Side-chain replacements in a minibinder against a hemerythrin domain-containing protein

Target, a hemerythrin domain-containing protein from an Actinomycetes bacterium: MPRNVNALVLLSNDHRAVEELFGRLSSPRHVNREETIDRLIQELSVHAEIEEEIVYPAIRRNVEGGRRLANHAEQEHQQVKQMLKQLERMDPDSREADALIDELHQDVQAHVAEEEAPDGLFAQLRESLDDESLQELGSQVSEARLTKTIKNPAPEDGVAPPRRDVGGMTFNI

Starting binder, 73 residues: SERRRIRRILIILWNIKRDLQYMKIMLEDNDGDEELIEIIEELIEIVEIIMMILEGELEEVIIEEEEEEEEEQ

Modelled complex:
Amino acid sequence: MPRNVNALVLLSNDHRAVEELFGRLSSPRHVNREETIDRLIQELSVHAEIEEEIVYPAIRRNVEGGRRLANHAEQEHQQVKQMLKQLERMDPDSREADALIDELHQDVQAHVAEEEAPDGLFAQLRESLDDESLQELGSQVSEARLTKTIKNPAPEDGVAPPRRDVGGMTFNI
Amino acid sequence: SERRRIRRILIILWNIKRDLQYMKIMLEDNDGDEELIEIIEELIEIVEIIMMILEGELEEVIIEEEEEEEEEQ
Repeated sequence: MPRNVNALVLLSNDHRAVEELFGRLSSPRHVNREETIDRLIQELSVHAEIEEEIVYPAIRRNVEGGRRLANHAEQEHQQVKQMLKQLERMDPDSREADALIDELHQDVQAHVAEEEAPDGLFAQLRESLDDESLQELGSQVSEARLTKTIKNPAPEDGVAPPRRDVGGMTFNI
Repeated sequence: SERRRIRRILIILWNIKRDLQYMKIMLEDNDGDEELIEIIEELIEIVEIIMMILEGELEEVIIEEEEEEEEEQ
């Protein structure tokens, strides 16, 4: 039998970790909400970066119709990233934060369901690559996570740093 | 602040736990050393226990800060 698909198992494990964090945020004990939101933002941000830098390019190169599929998934990522930026600026105990977390949870669940579907992105990628290529993808995903978590620790107090300018203007951090 | 320091430690520990889970997955899929996998599982449990303790301390710090704010009002 072919070996397990390391890249897709790692990415699915990410999805389970994210759902665990959403589960904690729905708990009536909300004393640690700000810290849990910090974990969620970091986990989603790192996961999205790994997919955009490693997984979606592999889909574009190897899957029939892969460009359209990857573009759609990246559009969903941009919507999630906008919600994460909004959440960082909110009072974590506010009703507005609760509503945004619920909306974020629904959008993330839908995105995950599309990727993990029997005919979704993960299945199509698995069908398009041989075992050696899937193992190499898994090594790339694993290395990327370590690098991104070492280089990009969670923001202090959940405040995002000022954005650097685009097009020649610079804001200091 | 003690609240900020505990939050940073918890994020670091969460990342360590996630990295250990990745290592476990890579070893299981490559017929890795079962003894090494068991050690990684033990490390994950230790990290989870430390996180649970620190989460309890964070809750206490938050409660104390809220009580102090109410008394100042």

The site lay mainly on target helices and mixed charged residues, including Asp14, Arg24, Glu35, Arg39, Glu43 and Arg145, with nonpolar ones such as Leu10, Ala17 and Leu21. The binder's first helix made most of the contacts, while its second lay near target Arg24, Arg39 and the loop containing Val31 and Asn32. All structures and binding effects described here were computed, and none was measured. Each mutant was made from, and compared with, the best design up to that point, called the parent sequence.

Mutant 1. With Arg18→Asn in the first helix, the binder was predicted to bind far more weakly. Arg18 had formed salt bridges with target Asp14 and Glu43, hydrogen-bonded to Asn13 and rested against Ala17, Glu43 and the like-charged Arg145. The mutant could not be placed reliably on the target. Asparagine is short and neutral, so it probably could neither span these acidic groups nor complement their charge.

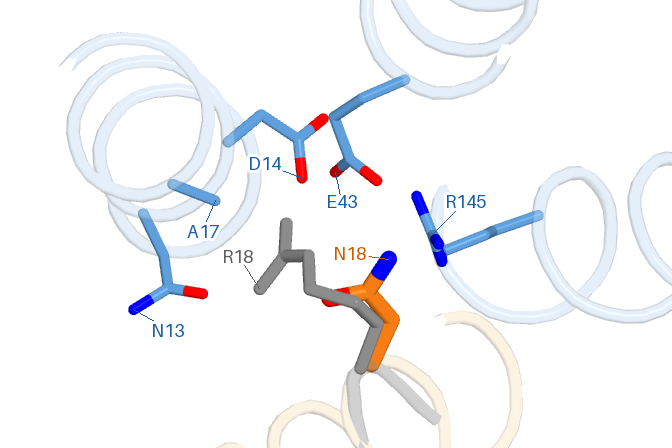
Arg18→Asn, overlaid on the parent pose beside target Asn13, Asp14, Glu43 and Arg145, with the old side chain gray, the new one orange and target residues blue. The close-ups each come from a single predicted structure, whose polar contacts are dashed; the text follows the consensus of the predictions, so the two can differ.

Mutant 2. Glu55→Gln, in the second helix, also gave much weaker predicted binding. Glu55 had paired with target Arg24 and Arg39, despite lying near the acidic Glu35, and without it no dependable complex emerged. Because glutamine has nearly the same size and shape, the lost negative charge was the likely cause.

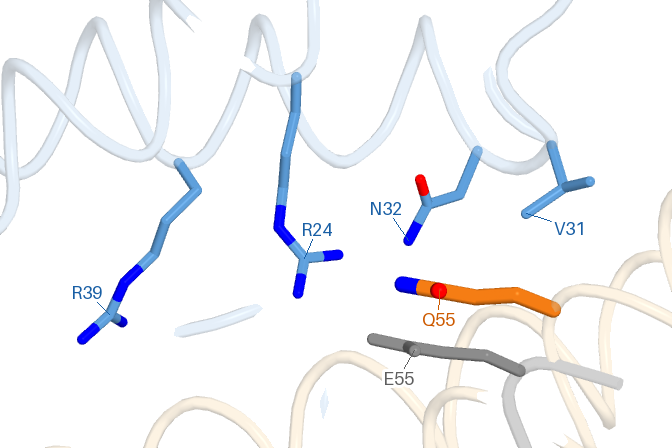
Glu55→Gln with target Arg24, Val31, Asn32 and Arg39.

Mutant 3. The Asp19→Ile mutant was predicted to bind more tightly. This first-helix position gave up a salt bridge with target Arg145 and packed against Leu146 instead. Elsewhere, binder Ile11 gained contact with target Gln42, and binder Arg18 no longer rested on Arg145. An exposed ion pair competes with water and often contributes little, so covering a leucine with a nonpolar side chain may have been the better use of the position. This mutant became the parent sequence.

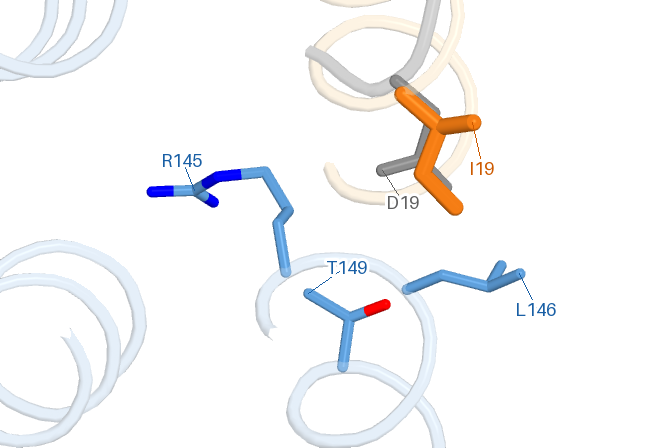
Asp19→Ile with target Arg145, Leu146 and Thr149.

Mutant 4. Combining Tyr22→Pro and Ile25→Ser in the first helix weakened predicted binding sharply. Tyr22 had lain against target Leu10, Asp14, Val141, Ser142 and Arg145, with hydrogen bonds to Asp14 and Arg145, while Ile25 had covered Val9, Leu10 and Asn13. The mutant's position on the target was uncertain. Proline tends to break a helix and serine offers little nonpolar surface, so either replacement could have been responsible.

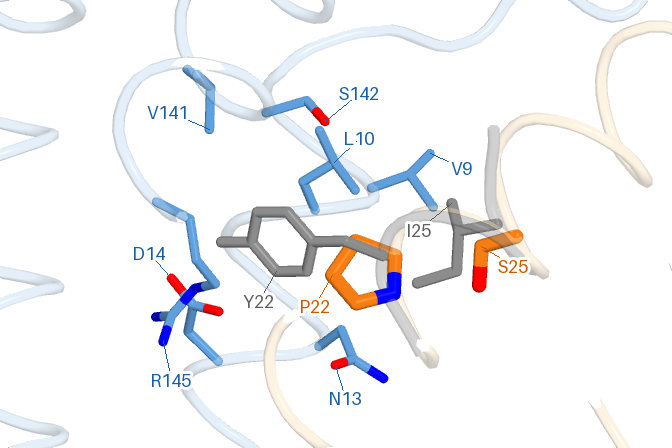
Tyr22→Pro and Ile25→Ser, overlaid on the parent pose beside target Val9, Leu10, Asp14 and Arg145.

Mutant 5. Arg3→Trp together with Asp29→Met left predicted binding essentially unchanged. Near the start of the first helix, a salt bridge from Arg3 to target Glu34 gave way to a glancing tryptophan contact. At the other end, Met29 reached target Val5, Asn6 and Val9, whereas Asp29 had rested on Asn4. Binder Trp14 also gained packing against target Glu43. The gains and losses may have cancelled, or both peripheral positions may have mattered little. The parent sequence was kept.

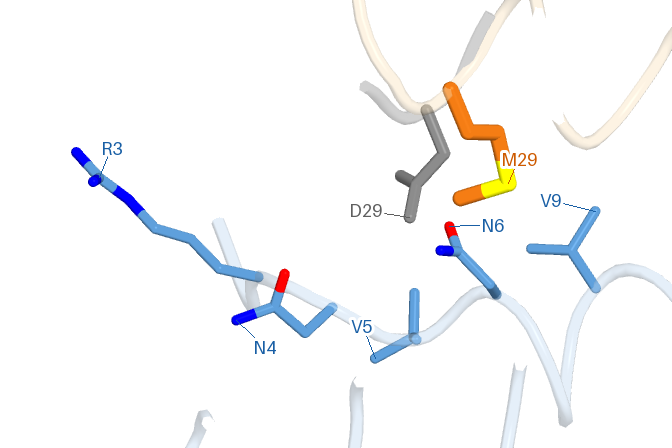
Asp29→Met with target Asn4, Val5, Asn6 and Val9.

Mutant 6. A binder carrying Arg18→Pro and Leu58→Phe was predicted to bind much more weakly. It lacked the arginine that had joined target Asp14 and Glu43, and had a bulkier residue where Leu58, in the second helix, had met target Asn32 and Glu35. No reliable binding arrangement was found. Given mutant 1, losing Arg18 was probably sufficient, and proline may also have distorted the helix. The effect of Phe58 could not be separated.

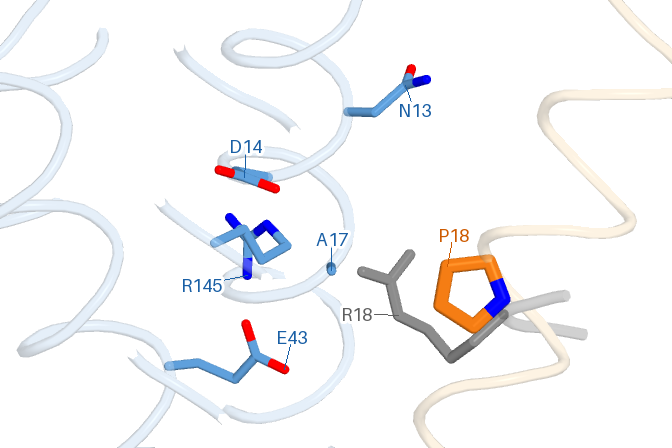
Arg18→Pro with target Asn13, Asp14, Ala17, Glu43 and Arg145.

Mutant 7. Predicted binding fell steeply with Tyr22→Arg. The tyrosine ring had fitted among target Leu10, Val141, Ser142 and Arg145 while hydrogen-bonding to Asp14 and Arg145, and the mutant had no well-defined placement. Arginine could in principle pair with target Asp14, but a flexible, charged chain was probably a poor substitute for a ring, particularly next to target Arg145.

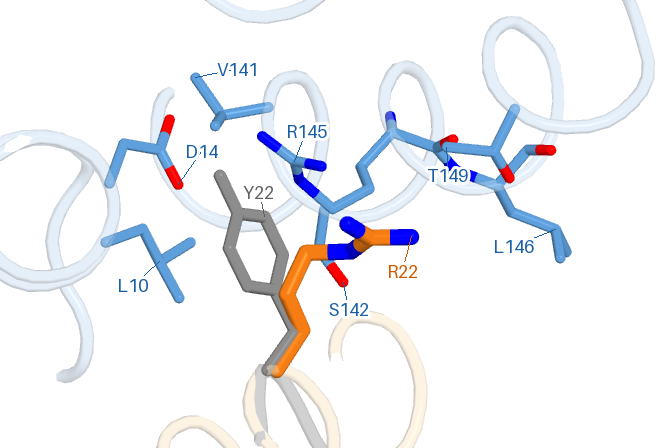
Tyr22→Arg, overlaid on the parent pose beside target Leu10, Asp14, Val141, Ser142 and Arg145.

Mutant 8. The Glu55→Leu mutant was predicted to bind far more weakly than the parent sequence. Glu55 had made salt bridges with target Arg24 and Arg39 and a backbone hydrogen bond with Asn32. With leucine there, the complex could not be modelled with confidence. Both a polar and a nonpolar neutral side chain had now fared poorly, supporting the inference that these arginines called for an acidic partner.

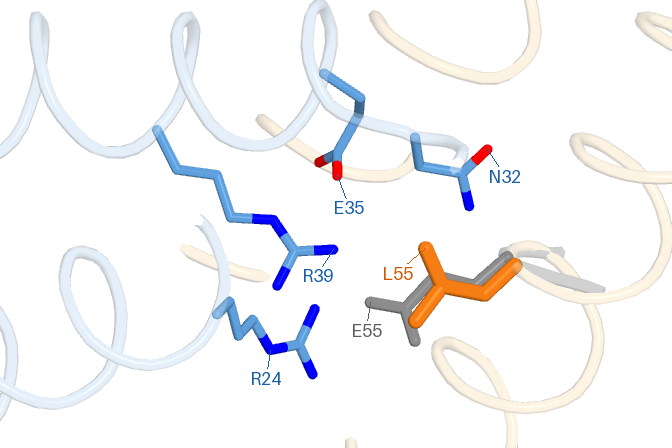
Glu55→Leu, overlaid on the parent pose beside target Arg24, Asn32, Glu35 and Arg39.

Mutant 9. Tyr22→Phe, which removed only a hydroxyl group, caused a large drop in predicted binding. Phe22 still touched target Arg145, but the hydrogen bonds to Asp14 and Arg145 were gone, as was the packing on Leu10, Asp14, Val141 and Ser142. Changes spread further: binder Ile11 lost target Arg39 and Gln42, and binder Lys17 formed a salt bridge with target Glu20 while approaching the like-charged Arg24. The hydroxyl appeared to hold the ring in place, and perhaps the surrounding helix with it.

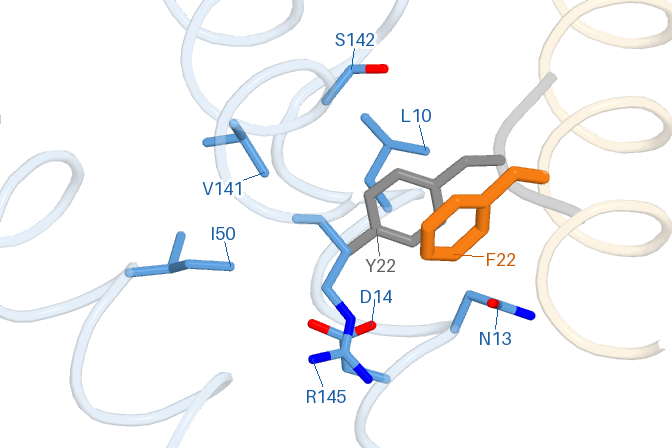
Tyr22→Phe with target Leu10, Asp14, Val141, Ser142 and Arg145.

Mutant 10. With Ile11→Leu and Glu59→Ala, the binder was predicted to bind more tightly. In the first helix, Leu11 kept the contacts with target Arg39 and Gln42 but not that with Asp38. In the second, Ala59 only grazed target Val31 and Asn32, where Glu59 had packed on Val31. Binder Asp29 gained a hydrogen bond to target Asn6. These contacts did not clearly explain the gain. Leucine and alanine both favor helices, which may have helped, but neither was tested alone. Both were carried into the new parent sequence.

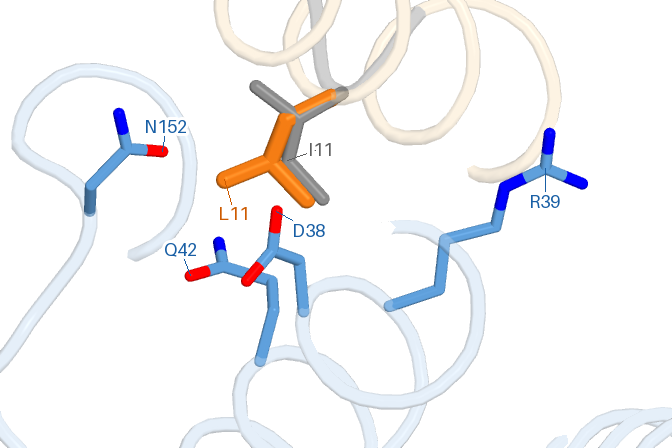
Ile11→Leu with target Asp38, Arg39, Gln42 and Asn152.

Mutant 11. Little change in predicted binding followed Arg4→Asn and Met51→Phe. Neither residue at position 4 made steady contact with the target. In the second helix, Phe51 packed on target Glu35 and Arg39, whereas Met51 had merely brushed Arg39. However, binder Arg7 lost its packing on target Glu35, and the bond from binder Asp29 to target Asn6 disappeared, possibly offsetting the added surface. The parent sequence was retained.

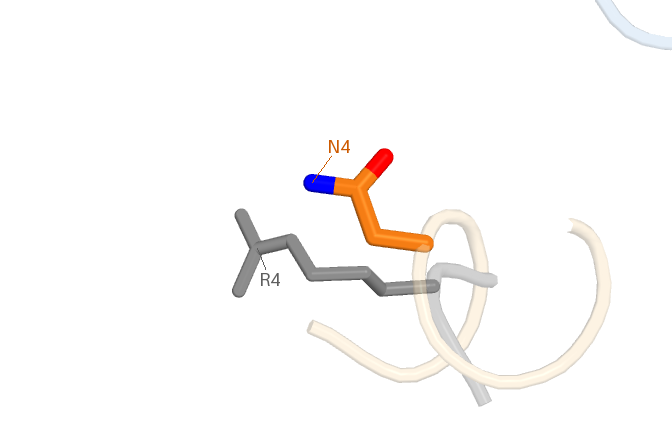
Arg4→Asn, with no target residue near enough to be drawn.

Mutant 12. The Asn15→Gln mutant was predicted to bind about as tightly as the parent sequence. The longer amide, in the middle of the first helix, still touched target Thr149 and packed against Gln42 instead of hydrogen-bonding to it. That hydrogen bond therefore seemed replaceable, although the exchange brought no advantage and was not kept.

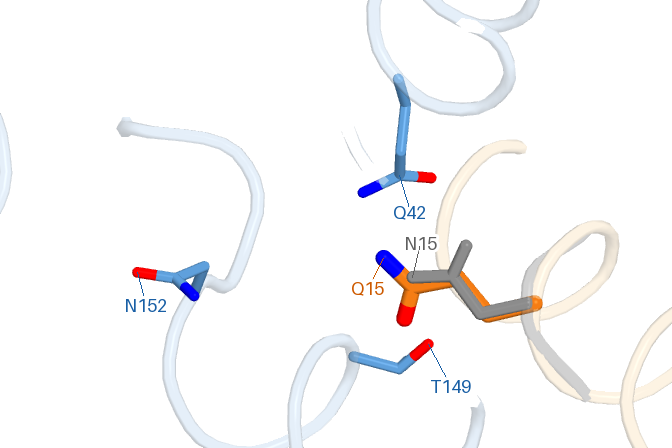
Asn15→Gln with target Gln42, Thr149 and Asn152.

Mutant 13. Ile12→Ala with Tyr22→His made no appreciable difference to predicted binding. Position 12 had no steady target contact before or after. His22 covered less of the target than tyrosine, packing on Leu10 and Arg145, but it preserved the hydrogen bond to Asp14 and formed one to Arg145. Binder Arg18 also regained contact with target Arg145. Set beside Phe22, this suggested that a ring able to bond to Asp14 mattered more than the extent of its packing. The parent sequence stayed the same.

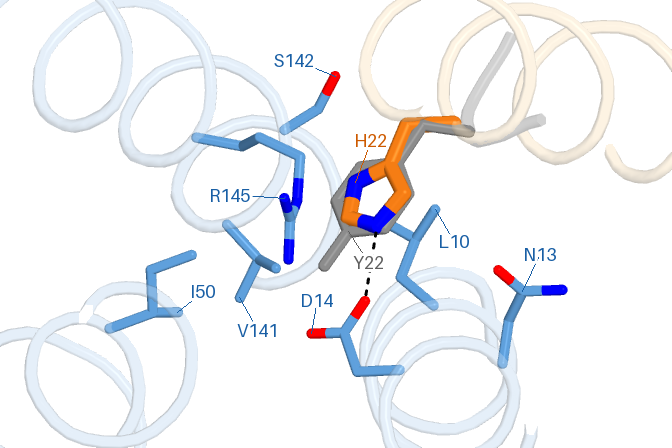
Tyr22→His with target Leu10, Asp14, Val141, Ser142 and Arg145.

Mutant 14. For Asn15→Ser plus Ile19→Met, predicted binding stayed about level. Ser15 kept the hydrogen bond to target Gln42 but lost contact with Thr149, and Met19 packed on target Leu146 as isoleucine had. Each replacement preserved the chemical character of its position, which probably explained the tolerance. Neither was carried forward.

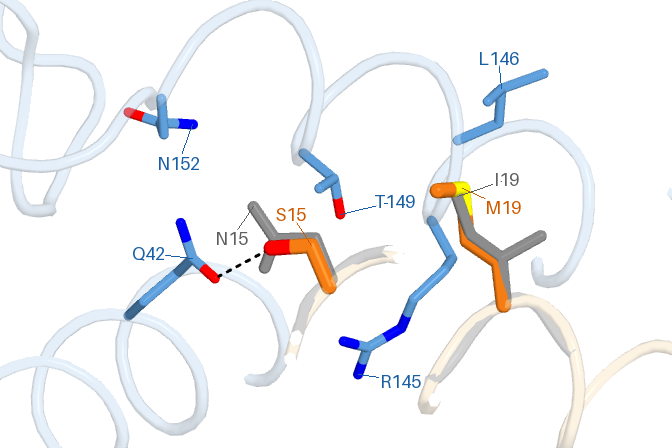
Asn15→Ser and Ile19→Met with target Gln42, Arg145, Leu146 and Thr149.

Mutant 15. Asn30→Ile and Leu58→Met produced a binder that was predicted to bind more weakly. Position 30, in the loop after the first helix, only skimmed target Arg3 in either form. Met58 kept leucine's contact with target Glu35 but lost Asn32, which binder Glu55 now packed against, and binder Arg7 lost its packing on Glu35. A looser fit at position 58 or an isoleucine ill suited to the loop could have accounted for the decline.

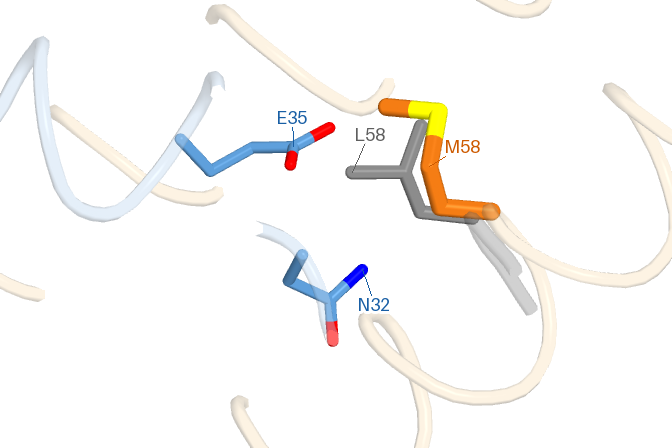
Leu58→Met with target Asn32 and Glu35.

Mutant 16. On its own, Met51→Phe was predicted to weaken binding. Phe51 pressed on target Arg39, which methionine had scarcely touched, and binder Asp29 gained contact with target Asn4. The contacts did not explain the loss. Unlike in mutant 11, the ring did not pack on target Glu35, but neither mutant suggested a benefit from extra bulk here.

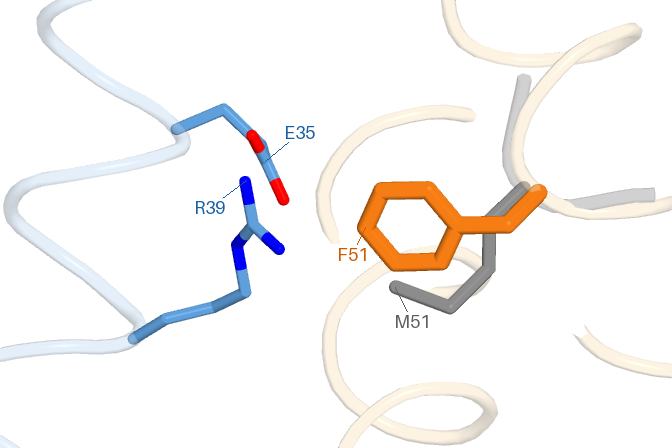
Met51→Phe with target Glu35 and Arg39.

Mutant 17. The pair Tyr22→Trp and Met26→Tyr was predicted to bind much more weakly. Trp22 touched target Leu10 and Ser142 but lost the hydrogen bond to Asp14 and the packing on Asp14, Val141 and Arg145. One helical turn away, Tyr26 made no steady contact, whereas Met26 had rested on target Ser142. Binder Trp14 also lost target Ala17, and binder Asp29 its bond to Asn6. The larger rings may have displaced the helix, though their separate effects were unknown.

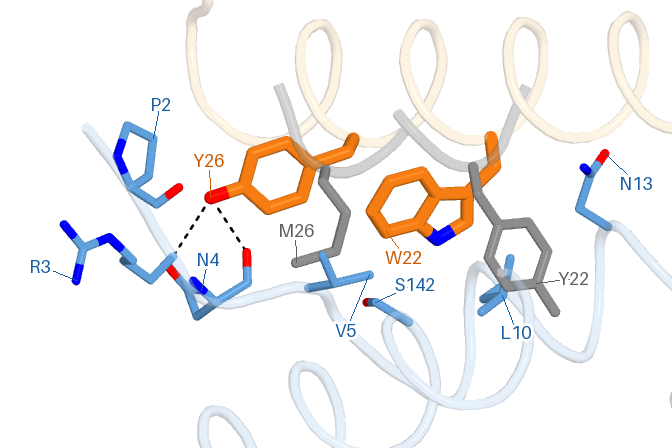
Tyr22→Trp and Met26→Tyr with target Asn4, Val5, Leu10, Asn13 and Ser142.

The best design overall was mutant 10, which carried Ile11→Leu, Asp19→Ile and Glu59→Ala. It was predicted to bind far more tightly than the starting binder, and its interface was modelled with confidence.

Final binder: SERRRIRRILLILWNIKRILQYMKIMLEDNDGDEELIEIIEELIEIVEIIMMILEGELAEVIIEEEEEEEEEQ

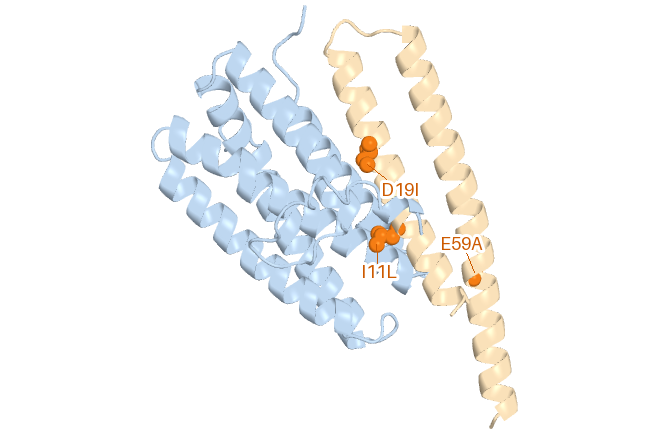
The final complex, with the target pale blue, the binder pale orange and the side chains that differ from the start shown as orange spheres.

The predictions favored a binder with three anchors: arginine at position 18 to pair with target Asp14 and Glu43, glutamate at 55 to pair with target Arg24 and Arg39, and a ring at 22 that hydrogen-bonded to target Asp14, either tyrosine or, in one paired mutant, histidine. They also favored a nonpolar side chain at 19 against target Leu146, and the combination of Leu11 with Ala59. Position 15 accepted several neutral polar residues beside target Gln42. Binder Trp14, lying against target Ala17, Leu21, Arg39 and Glu43, and binder Arg7, paired with target Glu34 and Asp38, were part of the final interface but were never replaced.

The predictions argued against removing the charge at binder position 18 or 55, placing phenylalanine or arginine at 22, and adding a ring at 51. Proline within the first helix and the pairing of larger rings at 22 and 26 also appeared best avoided, although that evidence came only from double mutants.